The target is the N-terminal domain of Lon protease from the bacterium Desulforamulus reducens, and the binder is a nanobody. Nothing described here has been made or tested: the structures and the binding effects are all computed predictions.

Target: LPLLPLRGILVFPYMVIHLDVGREKSIQAIEEAMVQDRMIFLATQREAQTDEPTVDDIYNIGTVAEVKQLLKLPGGTIRVLVEGIARAKIEKYEHQDPYFRVEVQQYSEEFEKGAEVEALMRSLVYQFEQYVKLSKRIPPETVVSVVNLEEPGRLADIIASHLALKIEDKQNVLESVEIVDRLEKLCGIVAKEL

Starting nanobody: QVQLQESGGGLVQAGGSLRLSCAASGTISDAFFMGWYRQAPGKERELVASIFSNGNTFYADSVKGRFTISRDNAKNTVYLQMNSLKPEDTAVYYCAVRILDSPRYRRVYRYWGQGTQVTVSS

Here is the predicted structure of the unmutated complex.
Amino acid sequence: LPLLPLRGILVFPYMVIHLDVGREKSIQAIEEAMVQDRMIFLATQREAQTDEPTVDDIYNIGTVAEVKQLLKLPGGTIRVLVEGIARAKIEKYEHQDPYFRVEVQQYSEEFEKGAEVEALMRSLVYQFEQYVKLSKRIPPETVVSVVNLEEPGRLADIIASHLALKIEDKQNVLESVEIVDRLEKLCGIVAKEL
Amino acid sequence: QVQLQESGGGLVQAGGSLRLSCAASGTISDAFFMGWYRQAPGKERELVASIFSNGNTFYADSVKGRFTISRDNAKNTVYLQMNSLKPEDTAVYYCAVRILDSPRYRRVYRYWGQGTQVTVSS
């Protein structure tokens, strides 16, 4: 997959977001994705200020995403609409020039409904509702969008995308590949942020 | 490290009540989750009740309305009040505490007690 290193932002699965892209390697990665299947790998940089990241400057767990729209802007910058699909791990850098290209292994999100998963989901939704009331920056209707989700991984990732966390903390949630562990961690995070 | 010790189990007739206590060695004020699990012979361990650091509670459907979880941070103790007990409630009951690694939020530490037997006779 073409790799787009992200500066100061992290994209979870199910997240739909615009990205403004101006770096030459990143533009080439997106253009290559558009020629093939519109699939791209999003991975956050360890330091947002790094202009020319190397392999060591990029987290190895990120999000497979689809480029939904591409708009060329004056001055050579492009704006893309991306939708996160699944978390994956970089297995290999196929090349680093003229753009980053990676081989990834997508994680499975198998789950079984059980009492513990149901308990964590109910608790997380309730805690998130309280978080939204205190936050003021999150529209109250966001709670409606999550209260009916039956898929625990989707619930977790959508809630995580709304939390005001440092990038390192968001990355830690993204790296929690087991659904129960991710739900637990989010419950703990929201509880401490309240 | 946190060590947990349950007490208050025993034999009770159906319709009776018991109060379980879980004493912690060390502070549980940093715990975001404190809960009671149970395991009947030949069955998987299941969550019965939990209380979060913000006071939110959860109860399994099988015990809702009959069991009440509470905590006393000053005594580092978590309680489970069990009323209207049924033979189906017979199990070993385990206390659990979960602490989120801070400030980095890297891992959840899980601590378990050794368990206390609750037996409900018909």
């Amino acid at each position: 997959l073409p790799l787009l290193p992200l500066r100061g932002i992290l994209v979870f699965p199910y997240m739909v977001i615009h990205l403004d892209v101006g770096r030459e390697k990143s533009i080439q990665a997106i253009e290559e994705a558009m020629v093939q299947d519109r699939m791209i790998f999003l991975a956050t940089q360890r330091e947002a200020q790094t202009d020319e990241p190397t392999v060591d400057d990029i987290y190895n767990i990120g999000t497979v995403a689809e480029v939904k729209q591409l708009l060329k802007l004056p001055g050579g910058t492009i704006r893309v609409l991306v939708e996160g699909i699944a978390r994956a791990k970089i297995e290999k850098y196929e090349h680093q020039d003229p753009y980053f290209r990676v081989e990834v292994q997508q994680y499975s999100e198998e789950f079984e409904k059980g009492a513990e998963v149901e308990a964590l989901m109910r608790s997380l939704v309730y805690q998130f509702e309280q978080y939204v009331k205190l936050s003021k920056r999150i529209p109250p209707e966001t709670v409606v969008s999550v209260v009916n989700l039956e898929e625990p991984g989707r619930l977790a990732d959508i809630i995580a995308s709304h939390l005001a966390l440092k990038i390192e903390d968001k990355q830690n949630v993204l790296e929690s590949v087991e659904i129960v562990d991710r739900l637990e961690k989010l419950c703990g995070i929201v509880a401490k942020e309240l | 490290q946190v060590q947990l010790q349950e007490s208050g189990g025993g034999l009770v007739q159906a319709g009776g009540s018991l109060r379980l206590s879980c004493a912690a060695s060390g502070t549980i004020s940093d715990a975001f989750f404190m809960g009671w699990y149970r395991q009947a012979p030949g069955k998987e361990r299941e969550l019965v009740a939990s209380i979060f650091s913000n006071g939110n509670t959860f109860y399994a459907d099988s015990v809702k309305g009959r069991f009440t979880i509470s905590r006393d941070n000053a005594k580092n103790t978590v309680y489970l009040q069990m009323n209207s007990l049924k033979p189906e409630d017979t199990a070993v009951y385990y206390c659990a505490v979960r602490i989120l690694d801070s400030p980095r939020y890297r891992r959840v530490y899980r601590y378990w007690g050794q368990g206390t037997q609750v037996t409900v006779s018909s």

Residues are numbered sequentially along each chain. In the starting model, the nanobody sits on a largely helical face of the target. From CDR1, Phe32 lies against the target's Glu184, Cys187 and Gly188. From CDR2, Phe52 meets Ser123, and Phe58 meets Ala119 and Arg122. CDR3 contributes most: Arg98 and Arg110 form salt bridges with target acids, Leu100 covers Gly188 and Ile189, and Tyr105 nestles among Asp169, Ile189 and Lys192 while hydrogen-bonding to Glu193. The framework residue Tyr37 hydrogen-bonds to Glu116.

The first step is G55V, in CDR2. Swapping it in is predicted to leave a much stronger binder of the target, and it is carried forward. Gly55 has no steady contact; Val55 lightly touches the target's Tyr126. The added hydrophobic surface may help, but so slight a contact does not account for so large a gain.

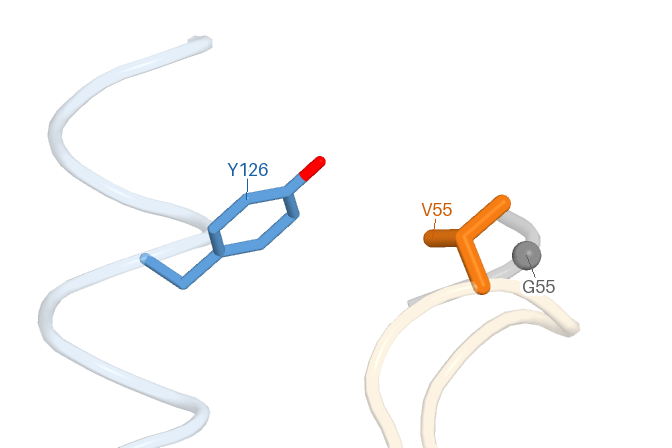
Close-up of G55V, with the old side chain in gray, the new one in orange and the target's Tyr126 in blue. Only one of the repeated predictions is pictured each time, with dashes for its possible hydrogen bonds; the discussion ignores those that don't recur across predictions.

The next step pairs D30Y and F32N, both in CDR1. What they do to predicted binding is weaken it greatly, so the best design so far stands. Asp30 had a salt bridge with the target's Lys192, and Phe32 lay against Glu184, Cys187 and Gly188. The variant has no reliable modelled placement. Losing a charge partner and an aromatic ring together probably hurts, though the two costs cannot be separated.

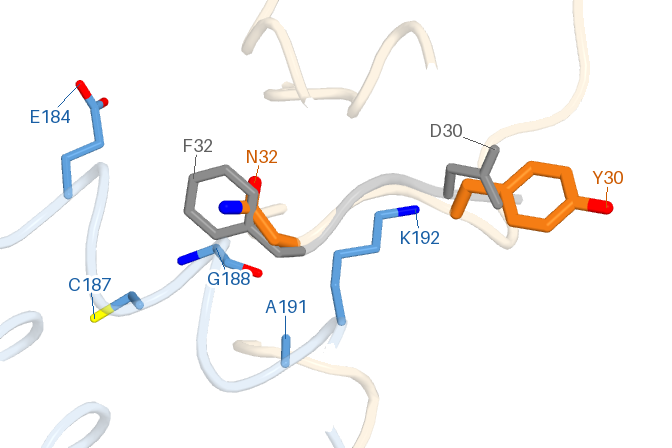
Close-up of D30Y and F32N, laid onto the earlier design's pose, near the target's Glu184, Cys187, Gly188, Ala191 and Lys192.

Then comes Y105T, in CDR3. With this swap introduced, the predicted affinity of the binder for the target falls sharply, and it is dropped. Tyr105 touched the target's Asp169, Ile189 and Lys192 and hydrogen-bonded to Glu193. Threonine is much smaller and has no ring, which may be why the model no longer settles on a pose.

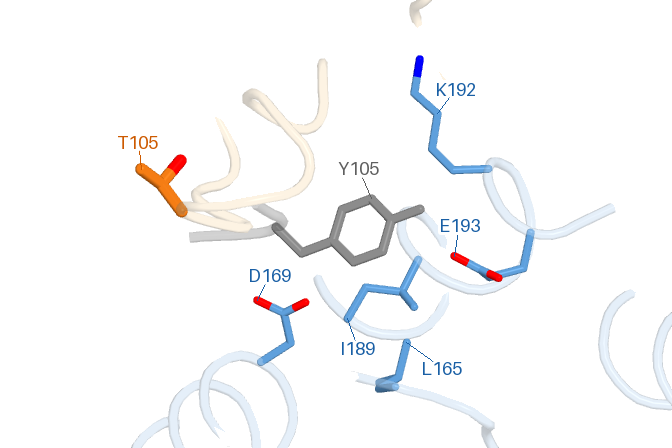
Close-up of Y105T, laid onto the earlier design's pose, with the target's Leu165, Asp169, Ile189, Lys192 and Glu193.

Three CDR3 swaps follow: S102N, Y105N and R110L. Together they are predicted to weaken binding markedly, and they are not kept. Ser102 only grazed the target's Lys192, but Tyr105 was well engaged and Arg110 bridged Asp181 and Glu184. Leucine carries no charge to offer those acids, a likely part of the loss. The variant's pose is uncertain, and the shares of blame stay unknown.

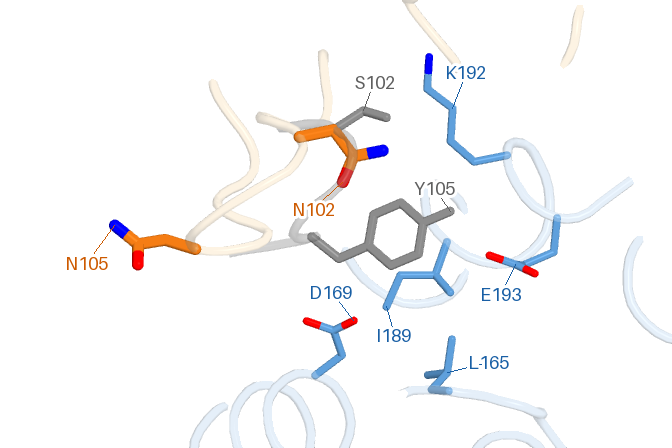
Close-up of S102N and Y105N, laid onto the earlier design's pose, with the target's Leu165, Asp169, Ile189, Lys192 and Glu193.

The next step joins N54D and N56F in CDR2 to Y105T in CDR3. When all three enter the best design so far, predicted binding to the target improves, and they are carried forward. Phe56 now reaches the target's Arg122 and Ser123 as well as Tyr126, which Asn56 already met. Asp54, like Asn54, has no steady contact, and Thr105 only brushes Asn172. Asp30 loses its salt bridge with Lys192. Since Y105T alone did badly in the same background, the gain presumably depends on one or both CDR2 swaps.

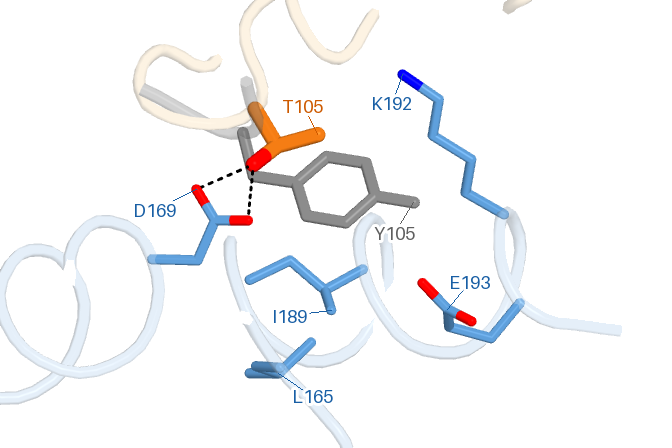
Close-up of Y105T, with the target's Leu165, Asp169, Ile189, Lys192 and Glu193.

F52T in CDR2 is now combined with T105R and R110D in CDR3. Once this variant is considered, binding is expected to decrease greatly relative to the best design so far, which is retained. Phe52 lay against the target's Ala119, Leu120 and Ser123, while Arg110 bridged Asp181 and Glu184. An aspartate at 110 would set negative charge against negative charge, a plausible contributor to the loss of a dependable pose. The triple swap cannot isolate it.

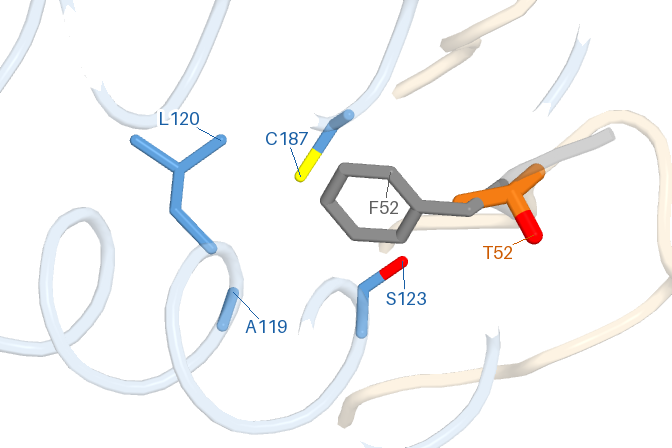
Close-up of F52T, laid onto the earlier design's pose, with the target's Ala119, Leu120, Ser123 and Cys187.

The next trio is F32V in CDR1 with V55I and F56D in CDR2. Swapping them in is predicted to leave a much weaker binder of the target, and they are set aside. Phe32 covered the target's Glu184, Cys187 and Gly188; Phe56 covered Arg122, Ser123 and Tyr126. Two aromatic rings disappear at once, which probably matters more than the modest change from valine to isoleucine, but the model offers no firm pose to confirm it.

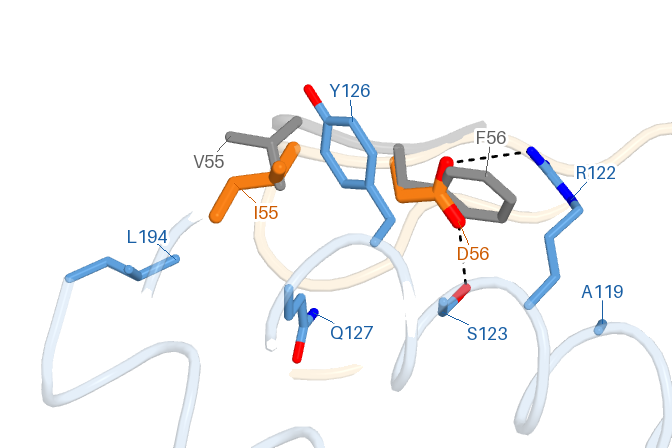
Close-up of V55I and F56D, with the target's Ala119, Arg122, Ser123, Tyr126, Gln127 and Leu194.

F58P in CDR2 comes next, with R98I and L100P in CDR3. What this trio does to predicted binding is weaken it severely, so nothing changes in the best design so far. Phe58 touched the target's Ala115, Glu118 and Ala119, Arg98 bridged Glu116 and Glu184, and Leu100 lay on Gly188 and Ile189. Isoleucine cannot replace arginine's charge, one likely cost among three that remain entangled. No pose can be trusted.

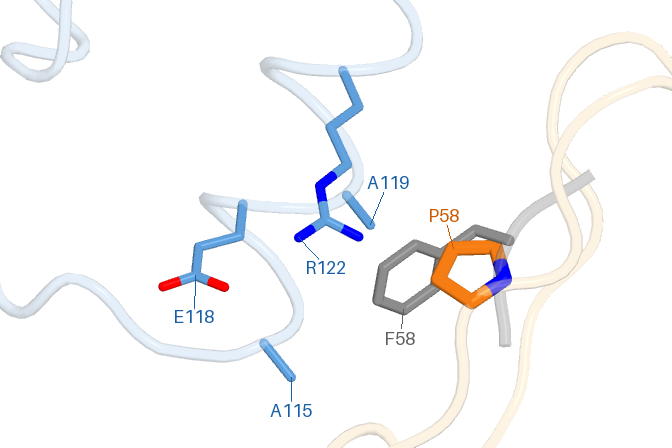
Close-up of F58P, with the target's Ala115, Glu118, Ala119 and Arg122.

F58M now tests that CDR2 position alone. With it introduced, the predicted affinity of the binder for the target drops steeply, and Phe58 stays. Methionine is hydrophobic too, but it has no aromatic ring to set against the target's Ala115, Glu118 and Ala119. That suggests hydrophobicity alone is not enough here, although the variant's own contacts cannot be read with confidence.

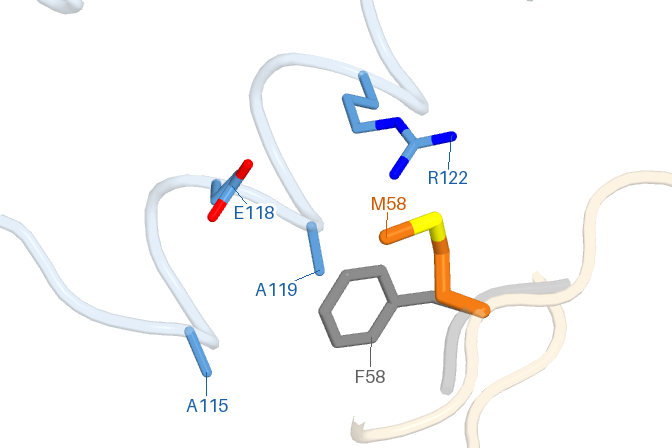
Close-up of F58M, with the target's Ala115, Glu118, Ala119 and Arg122.

The next step unites M34V in CDR1, F56L in CDR2 and T105Y in CDR3. Together they are predicted to weaken binding, and they are not adopted. Tyr105 regains the target's Asp169, Ile189, Lys192 and Glu193, including a hydrogen bond to Glu193. Position 34 has no steady contact either way. Leu56 keeps Ser123 and Tyr126 but loses Arg122, and Arg106 leaves Asn172. The smaller, ringless leucine may cost something, but the contacts do not explain the overall decline.

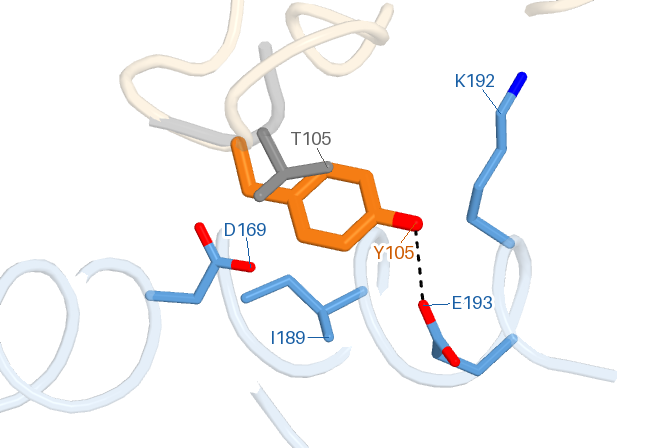
Close-up of T105Y, with the target's Asp169, Ile189, Lys192 and Glu193.

F58I in CDR2 is then paired with R106W in CDR3. When both are introduced into the best design so far, predicted binding to the target declines strongly, and they are rejected. Trp106 gains contacts with the target's Asp169 and Ile189, a hydrogen bond to Asp169 and a backbone hydrogen bond to Lys185. Ile58, however, keeps only Ala119, and Leu47 and Phe52 each lose an alanine contact. The missing ring at 58 may outweigh the gains at 106.

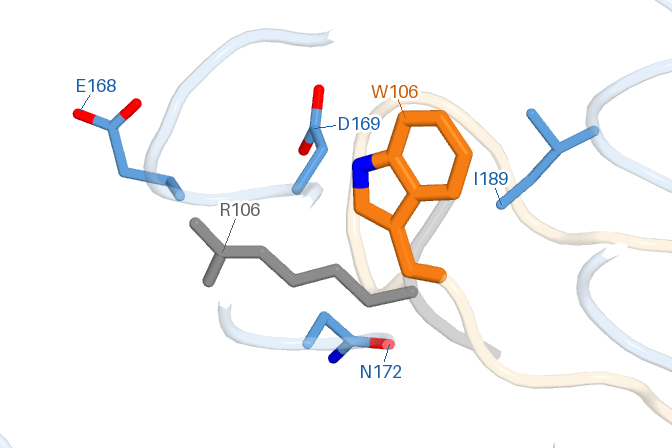
Close-up of R106W, with the target's Glu168, Asp169, Asn172 and Ile189.

The following pair is F58R in CDR2 and V108L in CDR3. Once this variant is considered, binding is expected to fall far below that of the best design so far, which remains in place. Phe58 lay against the target's Ala115, Glu118 and Ala119; Val108 met Glu184 and Lys185. Arginine could in principle attract Glu118, but it gives up the aromatic surface, a likely reason for the failure. The contribution of V108L is unknown, and the pose is unreliable.

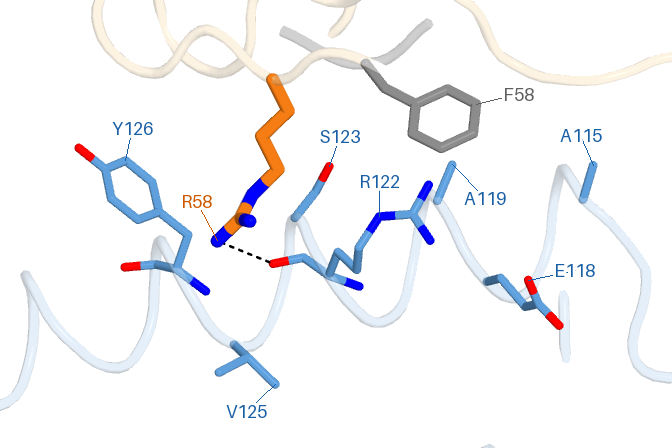
Close-up of F58R, with the target's Ala115, Glu118, Ala119, Arg122, Ser123, Val125 and Tyr126.

S53R in CDR2 and L100I in CDR3 are introduced together. Swapping them in is predicted to leave a stronger binder of the target, and both are carried forward. Ser53 only skimmed the target's Gln127 and Ala191; Arg53 hydrogen-bonds to Gln127 and rests against both. Ile100 keeps Gly188 and Ile189 and adds Lys192. Nearby, Phe33 gains Ala119 and Leu120, while Phe52 exchanges those two for Tyr126. The longer polar side chain at 53 probably helps, though the pair shares the credit.

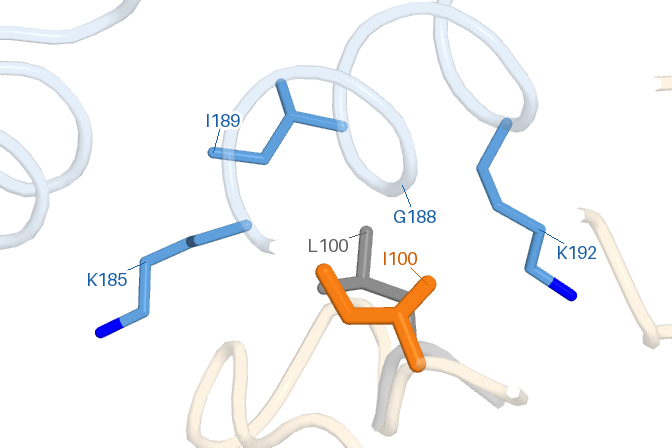
Close-up of L100I, with the target's Lys185, Gly188, Ile189 and Lys192.

Two CDR3 swaps, R98L and S102P, come next. What they do to predicted binding is weaken it greatly, and they go no further. Arg98 bridged the target's Glu116 and Glu184, and Ser102 hydrogen-bonded to Glu193. Neither leucine nor proline has a side chain that can replace those polar links, a reasonable explanation for a variant with no dependable pose.

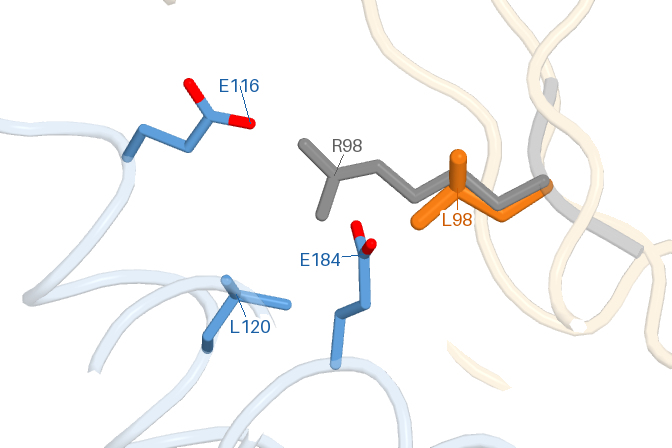
Close-up of R98L, laid onto the earlier design's pose, with the target's Glu116, Leu120 and Glu184.

R98L returns with a different CDR3 partner, P103G. With the two introduced, the predicted affinity of the binder for the target again falls sharply, and the best design so far is unchanged. Pro103 had no steady target contact, so the lost charge at 98 is the more visible cost. Still, glycine might loosen the loop, and the uncertain pose cannot rule that out.

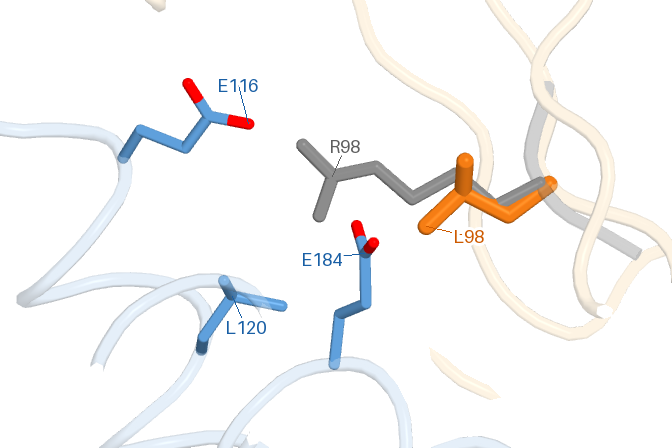
Close-up of R98L, laid onto the earlier design's pose, with the target's Glu116, Leu120 and Glu184.

S102P is then tried alone. It is predicted to weaken binding, and Ser102 is kept. The serine's hydrogen bond to the target's Glu193 disappears, and Pro102 merely grazes Lys192. Proline's side chain cannot form hydrogen bonds, which probably explains the loss.

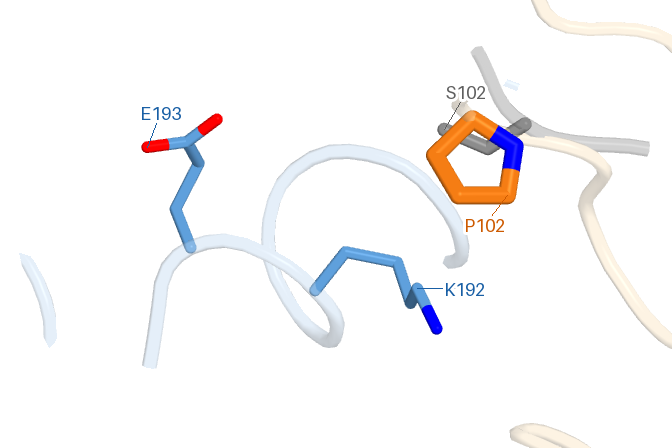
Close-up of S102P, with the target's Lys192 and Glu193.

R53T, in CDR2, is also tried alone. When it is introduced into the best design so far, predicted binding to the target declines, so Arg53 remains. Thr53 has only faint contact with the target's Gln127 and Ala191, and the hydrogen bond to Gln127 is gone. Phe32 regains Glu184, but Phe33 loses Ala119 and Leu120, and Phe52 loses Tyr126. The shorter side chain probably reaches too little of the target.

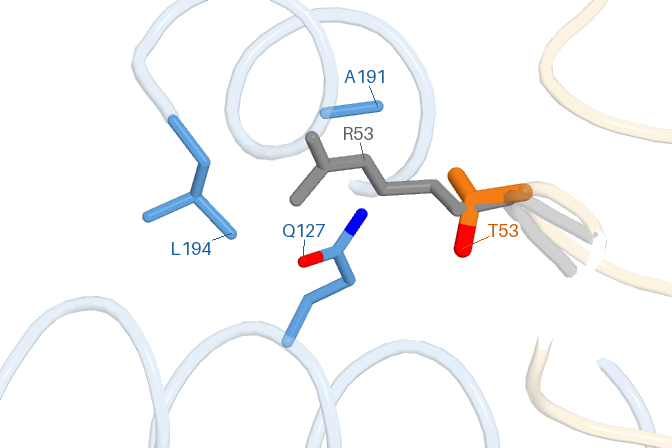
Close-up of R53T, with the target's Gln127, Ala191 and Leu194.

R53T, R98L and S102P are now combined. Once this variant is considered, binding is expected to decrease relative to the best design so far, and it is not kept. Thr53 retains only Ala191, Leu98 rests on Glu184 without a salt bridge, and Pro102 has no steady contact. Arg110 exchanges its bridge to the target's Asp181 for one to Glu116, perhaps partly offsetting the charge lost at 98.

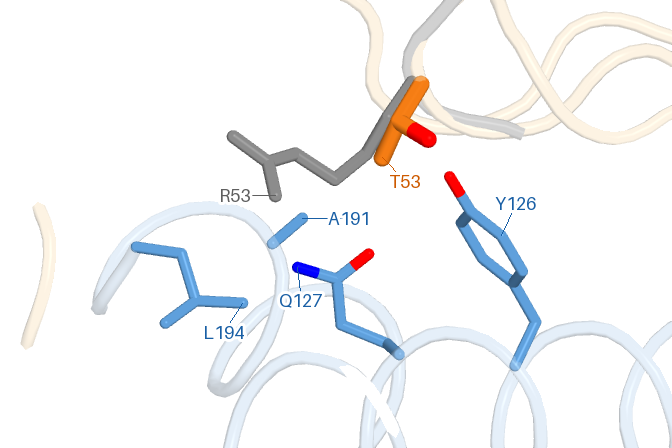
Close-up of R53T, with the target's Tyr126, Gln127, Ala191 and Leu194.

The overall best design is therefore the one that added S53R and L100I to G55V, N54D, N56F and Y105T. It is predicted to bind far better than the start.

Best design: QVQLQESGGGLVQAGGSLRLSCAASGTISDAFFMGWYRQAPGKERELVASIFRDVFTFYADSVKGRFTISRDNAKNTVYLQMNSLKPEDTAVYYCAVRIIDSPRTRRVYRYWGQGTQVTVSS

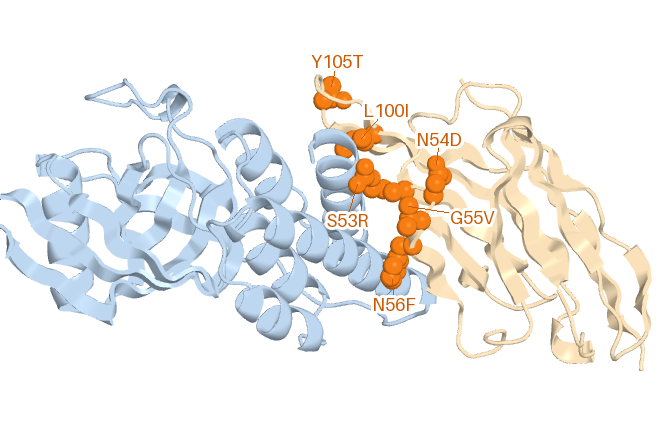
The whole final complex, with the target in pale blue, the binder in pale orange and the side chains that differ from the start as orange spheres.

For this target, the predictions favor an aromatic CDR2 surface braced by charged and polar CDR3 contacts. Phe58 is the clearest requirement: methionine alone fails badly, and proline, isoleucine and arginine fail in combinations. Phenylalanine also looks favorable at 32, 52 and 56, though the evidence there comes only from grouped swaps. Position 53 favors a long, polar arginine that reaches the target's Gln127, and position 55 favors valine over glycine.

In CDR3, the target's acidic patch of Glu116, Asp181 and Glu184 appears to want positive charge from Arg98 and Arg110. Every variant that removes either one is predicted to be weaker, but always alongside other swaps. Ser102 is worth keeping for its hydrogen bond to Glu193. Position 100 accepts leucine or isoleucine, while proline appears only in a failed trio. Position 105 depends on its surroundings: threonine hurts alone, yet belongs to the best design once CDR2 has changed.

The predictions therefore advise against trimming the aromatic side chains, neutralizing or reversing the arginines that face the target's acids, or putting proline at 102. They also caution against judging a swap by its contact gains alone, since tyrosine at 105 and tryptophan at 106 both add contacts in variants predicted to bind less well.